An antibody Fv against a carboxylate--amine ligase from Eubacteriales

The starting design is an Fv modelled against a very acidic target, possibly a single domain of this ligase.

Target: MNKYILYRNGVYEENEDDGEGREAEELVAVEYGQALDDVLEDILRDIRDDLTSMDEYAKCGADAYGPIDEDYDNAPFNFMGVVIPPAAEKNILIDYTVEVEEQ

Starting design: VH: EVQLLESGGGLVQPGGSLRLSCAASGFTIRKKDMNWVRQAPGKGLEWVSSIKKRGGRTYYADSVKGRFTISRDNSKNTLYLQMNSLRAEDTAVYYCAGDLLRGILGVWGQGTTVTVSS VL: DIQMTQSPSSLSASVGDRVTITCRSSQRISKMLNWYQQKPGKAPKLLIFVARFQRSGVPSRFRGSGSETDFTLTISGLQPEDSATYYCQQLNSSPLTFGGGTKVEIK

Predicted complex (target, then binder):
């Protein structure tokens, strides 16, 4: 049984200047399972819930994707949230990671 | 203004070595995953290597593994590609690219040309 | 490795036309696909990420769709400045892989 710990690591606005995102590691959720695949839907739901719980994004489209990246079997696992503001503003990309602790 | 500028390309003999540089301005590479992508004359795009933000874990295409080394110097805001044991098939334009987020190549340099020929 | 197959390899169309470019992956990749535009002598430019999201500043005539193994880039109302080669790229797993490209020419 493994403990899967979901963190939100940063918010990155889409733009040509590609300015530095705001980095702040925040604990979002904890899930328990035998493997990542056992908790994957829960993690994606936790990300969507995290996005829709923030007042600044309450009226936006939001979705969750992952795991993203090459080493699917190796923690930390990478996930992404995407927020689409209703005023045709820039997309907002949110970086999430999942750490694993063996129990 | 966000820019990436590659340098260090040139003509080199098979078996030779070359180091490419990619200077970034308008953003800090420390917080970005960075990549090298190449394009042989008249051909498509091929990913070559990545270095992850934080921890600096590196990844390589099989065609270059063991011969190429990606690195960065955060104090100089510069990405590097050390290329050893060069082969004719390494001839390409080499692009430096930075991620918007993991695997989304949102910022590209102009490229630098490497020609490996006798 | 995940192979990305683009079709057609080239096409020729008139200003105002609707063109469709397809990209097929050898494995299921969810929606983990980007589209790039490259003009001769220039670096690629990101157009669409994660199958359907337009990069800021990209004209609304560019639309991406699809999931799993089959993806499309549609240009509705082709303009002269859209003459370029278009590449798909999967970001589902390493190594990142690109399609072979689709060259779009204006008649």

Every structure and binding outcome here comes from computation, not experiment. Numbering runs sequentially along each chain; binder residues carry VH or VL, and unprefixed residues are the target's.

The Fv lies across the target's strands. VH L101 rests on Y12, M80, L93 and D95, with VH I104 also against M80, while VL K31, VL M32, VL V50 and VL F53 gather around Y65. VH K52, VH K53, VH R57 and VH R102 form salt bridges with acidic side chains.

1. VH Y59->E + VH I104->T + VL S56->T. The tyrosine hydrogen-bonds to D71, the isoleucine touches M80, and the serine meets E14 and K90. In predicted binding, this variant is severely impaired. It has no reliable pose, so contacts cannot explain the loss, though an acid near D71 could be repelled. The starting design stays.

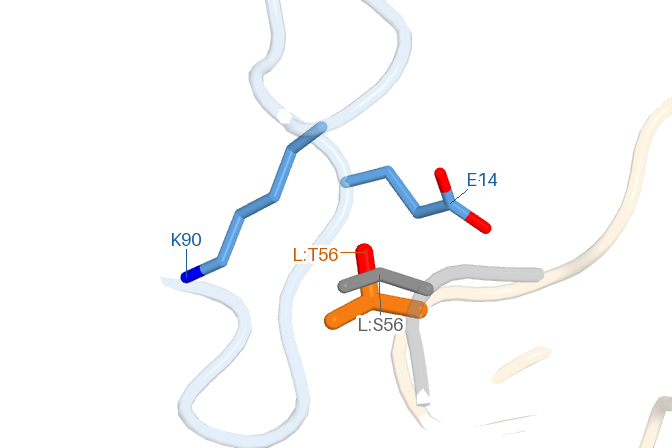
VL S56->T laid onto the starting pose near E14 and K90, with the old side chain gray, the new one orange and target residues blue. Only one of the repeated predictions is pictured each time, with dashes for its possible hydrogen bonds; some don't hold up in repeat predictions, and the text doesn't count them.

2. VH K32->I + VL V50->G + VL N92->Q. The lysine has no stable contact, the valine leans on Y65, and the asparagine grazes P67 and D69. With these edits, the Fv is expected to grip far more loosely than the best design so far. No convincing pose emerges. Glycine may leave a gap beside Y65, but no edit can be singled out.

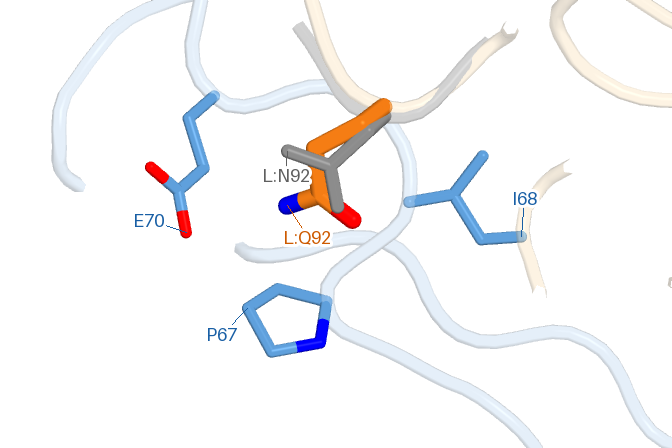
VL N92->Q beside P67, I68 and E70.

3. VH G26->L + VH K32->W. The glycine only brushes D17, and the lysine has no regular partner. Modelled binding deteriorates sharply, and the Fv finds no settled position. Two bulky side chains may be hard to accommodate by the acidic loop around D17.

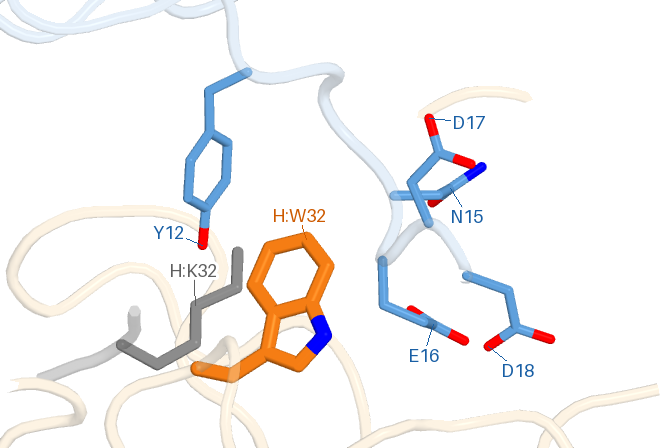
VH K32->W near Y12 and the loop from N15 to D18.

4. VH L101->F + VL Q54->L. The leucine sits on Y12, M80, L93 and D95; the glutamine skims E14 and N91. These edits seem to leave predicted affinity about where it was, and are not kept. The phenylalanine retains the leucine's partners and adds I68, while VH I104 loses M80. The patch apparently accepts a larger hydrophobe without rewarding it.

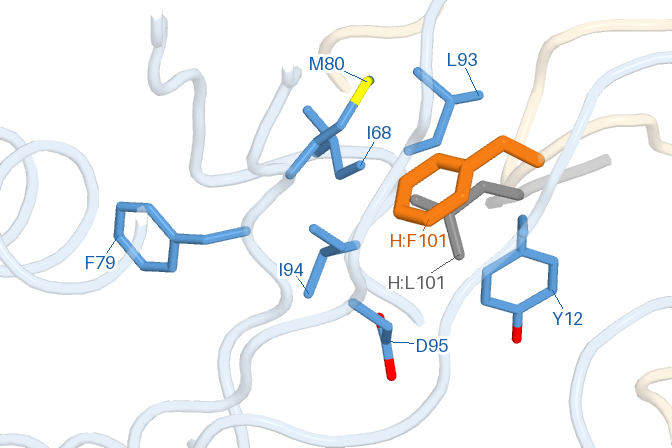
VH L101->F among Y12, I68, M80, L93 and D95.

5. VH R57->I + VH Y59->R + VH I104->F. The arginine and tyrosine both bind D71, and the isoleucine contacts M80. Modelled engagement fades. Both D71 interactions go, although the new arginine pairs with E70 and the phenylalanine reaches L93 as well as M80. Those gains may not repay the loss.

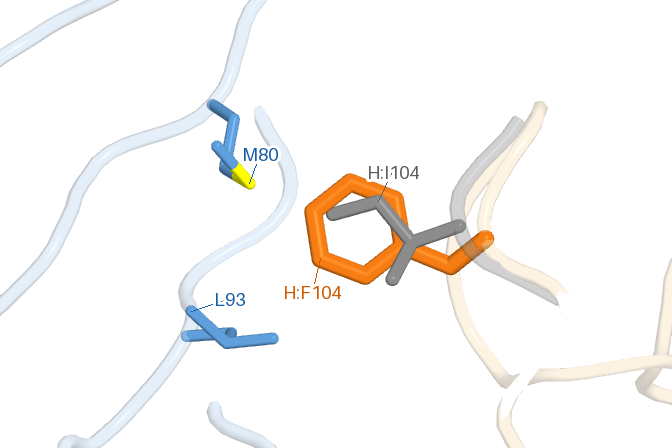
VH I104->F with M80 and L93.

6. VH K31->A + VH K32->H + VL S56->E. The first lysine lies against E20, the second has no lasting contact, and the serine touches K90 and bonds to E14 through its backbone. Predicted binding is essentially unchanged, so the starting design remains. The alanine just reaches Y12, the histidine finds no partner, and the glutamate gains a salt bridge to K90 while the E14 bond disappears. Neither lysine looks indispensable.

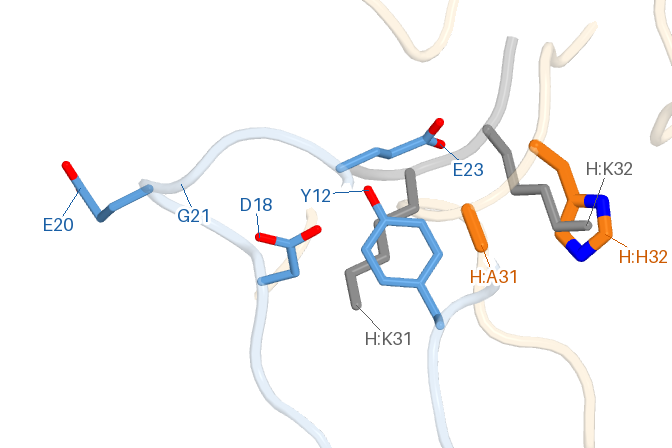
VH K31->A and VH K32->H near Y12, D18, E20 and E23.

7. VH R54->K + VH L101->H. The arginine grazes N9 and E23, while the leucine occupies the patch around M80 and L93. The Fv is now predicted to hold on much more weakly, with no dependable pose. Since phenylalanine was accepted at VH 101, I suspect the histidine's polarity more than its size, though the lysine could contribute.

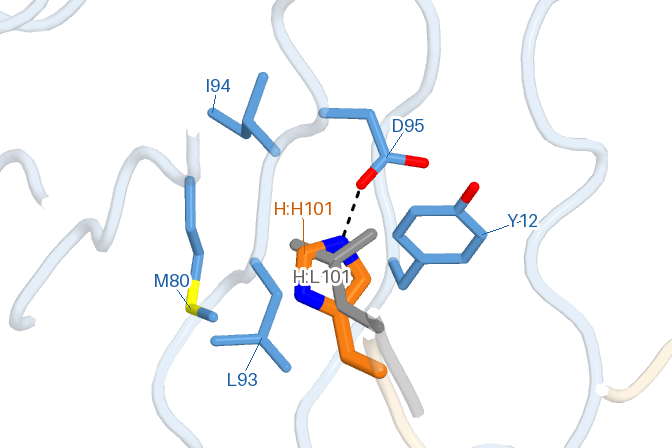
VH L101->H among Y12, M80, L93 and D95.

8. VH I104->R + VL N92->T. The isoleucine rests on M80, and the asparagine lightly meets P67 and D69. Computed binding falls far below the best design so far. Without a credible pose the cause is uncertain, but a charge against methionine could be costly.

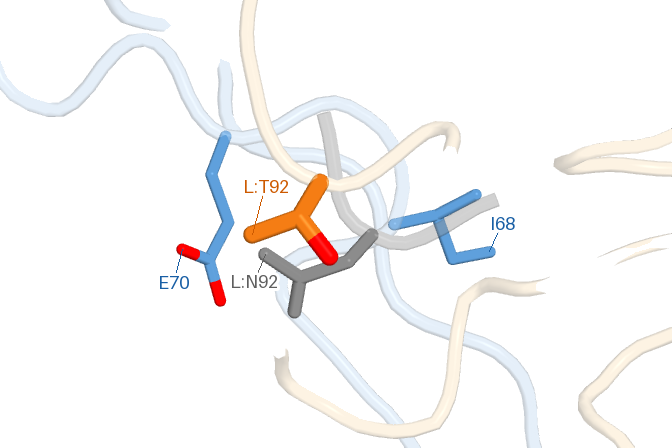
VL N92->T beside I68 and E70.

9. VH T28->D + VH R102->F. The threonine skims E20; the arginine hydrogen-bonds to N78 and pairs with D95. Predicted affinity appears to stay level, and neither edit is retained. The aspartate makes no stable contact, while the phenylalanine lies against I68, N78, F79 and M80. Nonpolar contact plausibly compensates for the lost polar bonds.

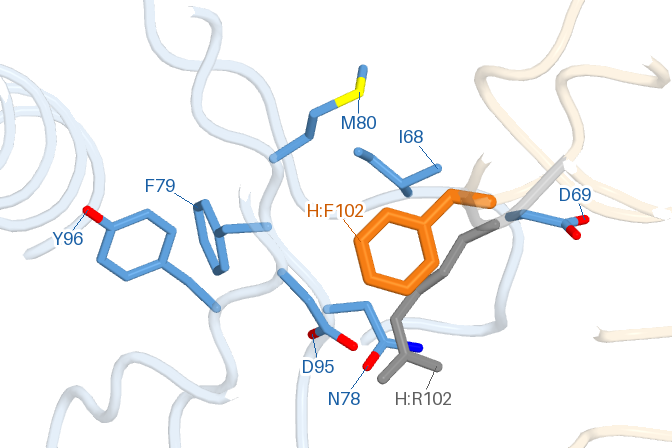
VH R102->F with I68, N78, F79, M80 and D95.

10. VH K53->R + VL K31->H + VL F53->H. The VH lysine binds Y12 and D95, the VL lysine touches Y65, and the phenylalanine covers Y65, V82 and I84. Modelled engagement strengthens, making this the best design so far. The arginine keeps the D95 salt bridge, and VL H31 stays on Y65. VL H53 preserves the old ring's contacts, reaches D63 and hydrogen-bonds to Y65, so a polar ring may suit this partly polar surface. Hydrogen bonds also appear from VH K31 to the G19 backbone, VL R55 to N15 and VL S56 to E14. The three edits share the credit.

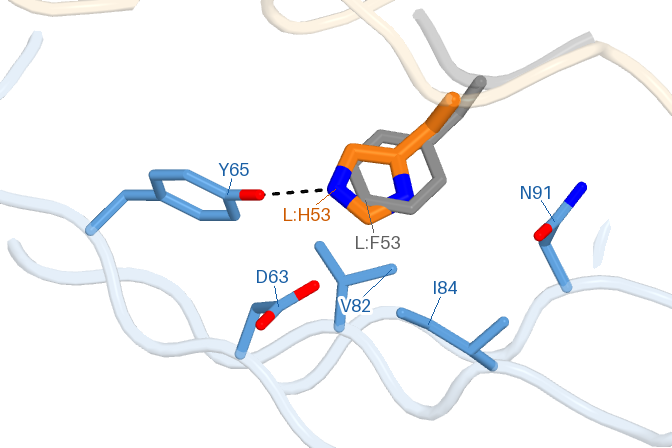
VL F53->H with D63, Y65, V82 and I84.

11. VH K52->Y + VL H31->E. The lysine pairs with D69, and the histidine lies on Y65. In predicted binding, the variant is impaired. The glutamate still touches Y65, but the tyrosine only brushes D69, and VH R102 loses its salt bridge to D95. Removing a positive charge while adding a negative one probably suits this acidic target poorly.

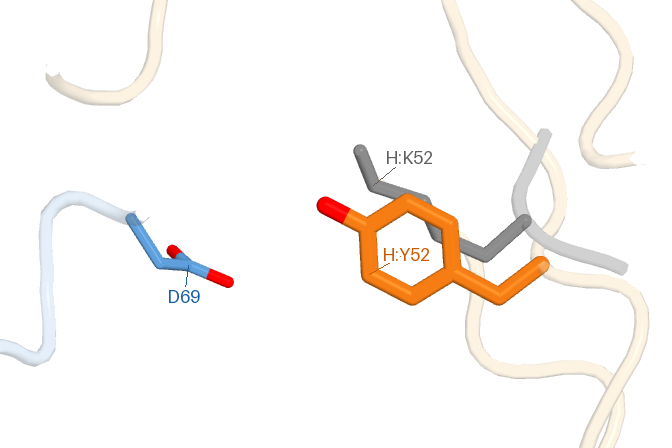
VH K52->Y beside D69.

12. VH F27->L + VH K31->E + VL S93->E. The phenylalanine contacts D17, the lysine meets G19 and E23, and the serine grazes E70. The expected grip is about as tight as that of the best design so far, which stays. All three replacements make only glancing contacts, suggesting that these peripheral positions tolerate even acids.

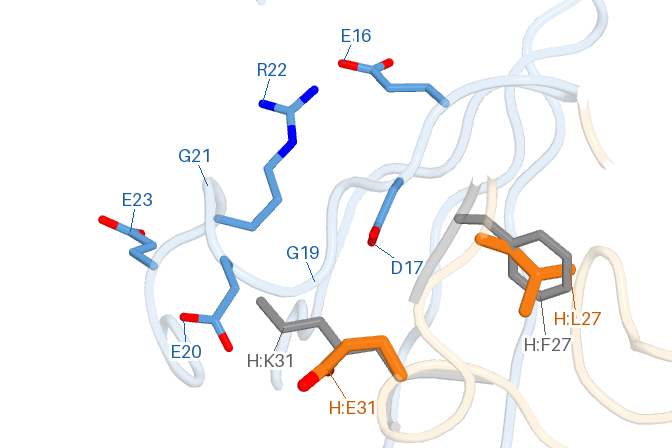
VH K31->E and VH F27->L along the loop from E16 to E23.

13. VL M32->F + VL N92->Q. The methionine touches Y65 and I68, and the asparagine now makes main-chain hydrogen bonds with D69 and E70. Computed binding improves, and both edits are carried forward. The phenylalanine covers G66 as well as Y65 and I68; the glutamine keeps the D69 bond and adds one to the P67 backbone. A broader ring and a longer amide may fit this loop better. The glutamine was also in variant 2, so its companions or the earlier background presumably mattered there.

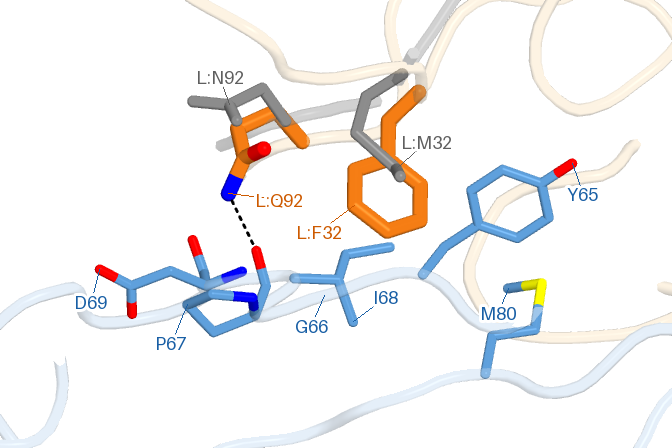
VL M32->F and VL N92->Q along the stretch from Y65 to D69.

14. VH F27->L + VH R102->G. The phenylalanine now just reaches E16, while the arginine contacts I68 and N78 and pairs with E70 and D95. The edits seem to lower predicted affinity. The leucine skims D17, the glycine retains only a trace of contact with I68, and VL Q92 loses its D69 bond. The leucine was tolerated in variant 12, so the emptied VH 102 position is the likelier cause.

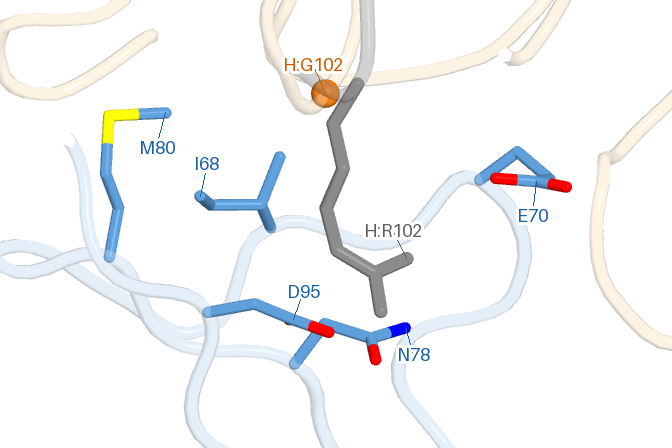
VH R102->G with I68, E70, N78, M80 and D95.

15. VL H31->G + VL R52->K + VL H53->F. Both histidines touch Y65, the second also hydrogen-bonding to it and to D63, and the arginine pairs with D63. Modelled engagement drops steeply. The lysine preserves the salt bridge, but the glycine leaves Y65, and the phenylalanine keeps Y65, V82 and I84 without either hydrogen bond. Nearby, VL Q54 loses its bond to N91 and VL R55 its salt bridge to E14. Loosening the group around Y65 probably accounts for much of the drop.

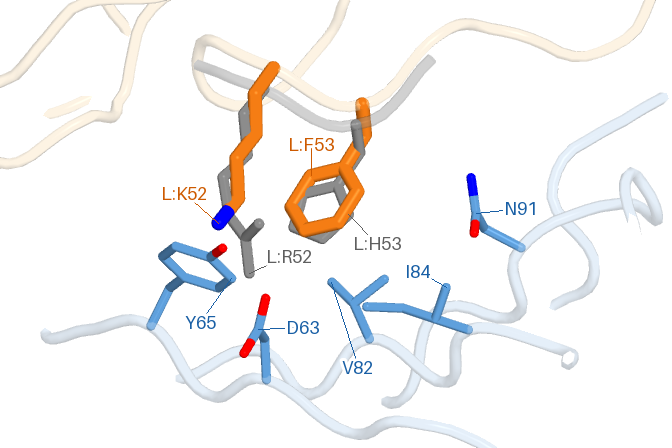
VL H53->F and VL R52->K near D63, Y65, V82 and I84.

16. VH L101->N + VL S56->G. The leucine spans Y12, M80, L93 and D95, and the serine hydrogen-bonds to E14. Predicted binding is badly impaired. The asparagine keeps only M80 and L93, and the glycine gives up E14. An amide is probably a poor match for the nonpolar patch, though both losses may count.

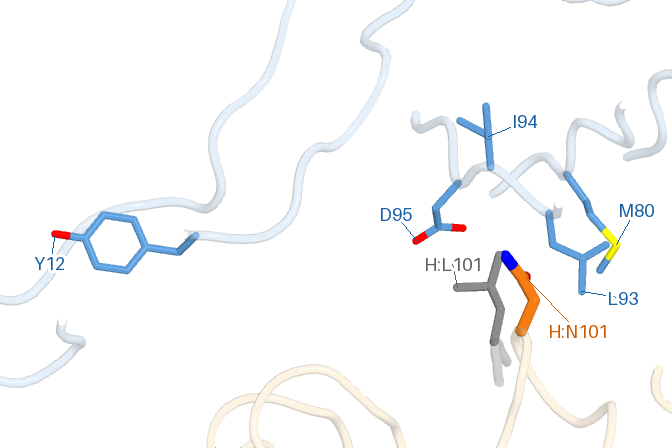
VH L101->N among Y12, M80, L93 and D95.

17. VH F27->N + VH Y59->F. In the current model, these residues only graze E16 and E70, respectively. The Fv is expected to grip about as firmly as the best design so far, so neither edit is kept. The asparagine hydrogen-bonds to D17, while the new phenylalanine has no regular partner. An exposed hydrogen bond may gain little over one to water.

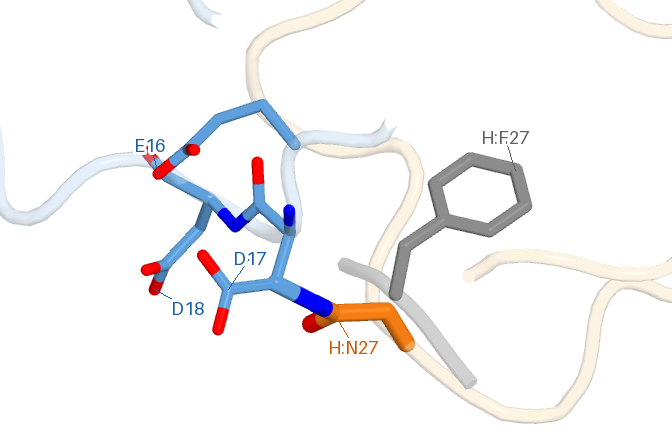
VH F27->N near E16, D17 and D18.

18. VH L101->S + VL S94->D. The leucine covers Y12, M80, L93 and D95, and the serine brushes E70. Computed binding deteriorates greatly. The new serine touches L93 and hydrogen-bonds to D95 but abandons Y12 and M80, and the aspartate finds no partner. Lost nonpolar contact again seems likely, perhaps compounded by an acid near E70.

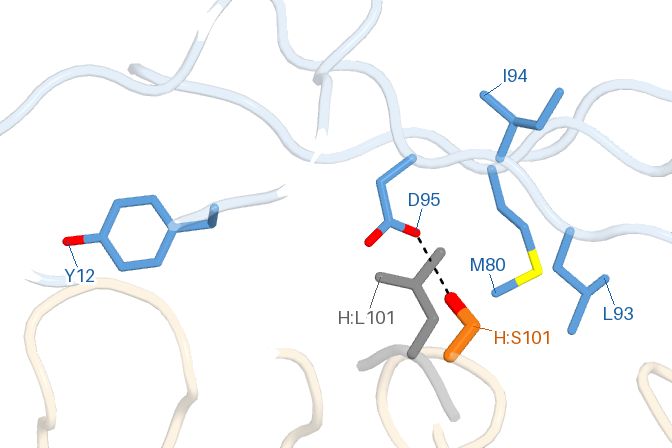
VH L101->S among Y12, M80, L93 and D95.

The best design overall is variant 13, carrying VH K53->R + VL K31->H + VL M32->F + VL F53->H + VL N92->Q. It is predicted to bind far better than the starting design, with moderate confidence in the modelled interface.

Final design: VH: EVQLLESGGGLVQPGGSLRLSCAASGFTIRKKDMNWVRQAPGKGLEWVSSIKRRGGRTYYADSVKGRFTISRDNSKNTLYLQMNSLRAEDTAVYYCAGDLLRGILGVWGQGTTVTVSS VL: DIQMTQSPSSLSASVGDRVTITCRSSQRISHFLNWYQQKPGKAPKLLIFVARHQRSGVPSRFRGSGSETDFTLTISGLQPEDSATYYCQQLQSSPLTFGGGTKVEIK

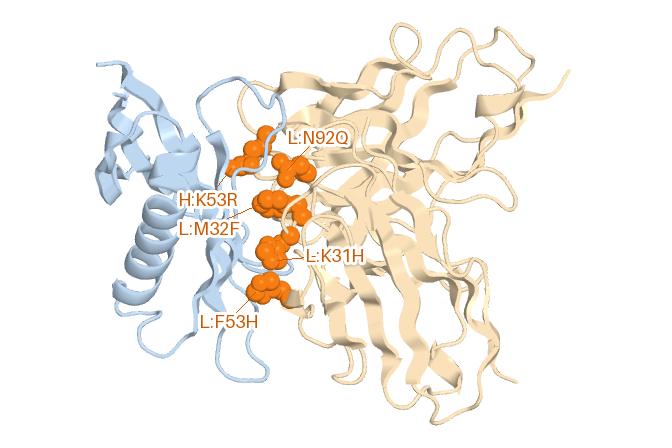
The final complex, with the target pale blue, the binder pale orange and side chains that differ from the start as orange spheres.

For this target, the predictions favor two well-covered patches with polar contacts around them, although edits were always tested in groups. Over Y12, M80 and L93, they favor leucine or phenylalanine at VH 101, isoleucine at VH 104, and a large side chain, arginine or phenylalanine, at VH 102. Around Y65, they favor histidines at VL 31 and VL 53, phenylalanine at VL 32 and the original valine at VL 50, with glutamine at VL 92 reaching the P67 backbone. Basic residues at VH 52, VH 53 and VL 52 complement the surrounding acids, while VH 27 and VH 31 look permissive. The predictions argue against polar residues at VH 101 or VH 104, glycine in place of a contacting side chain, and added bulk at VH 26 and VH 32 together.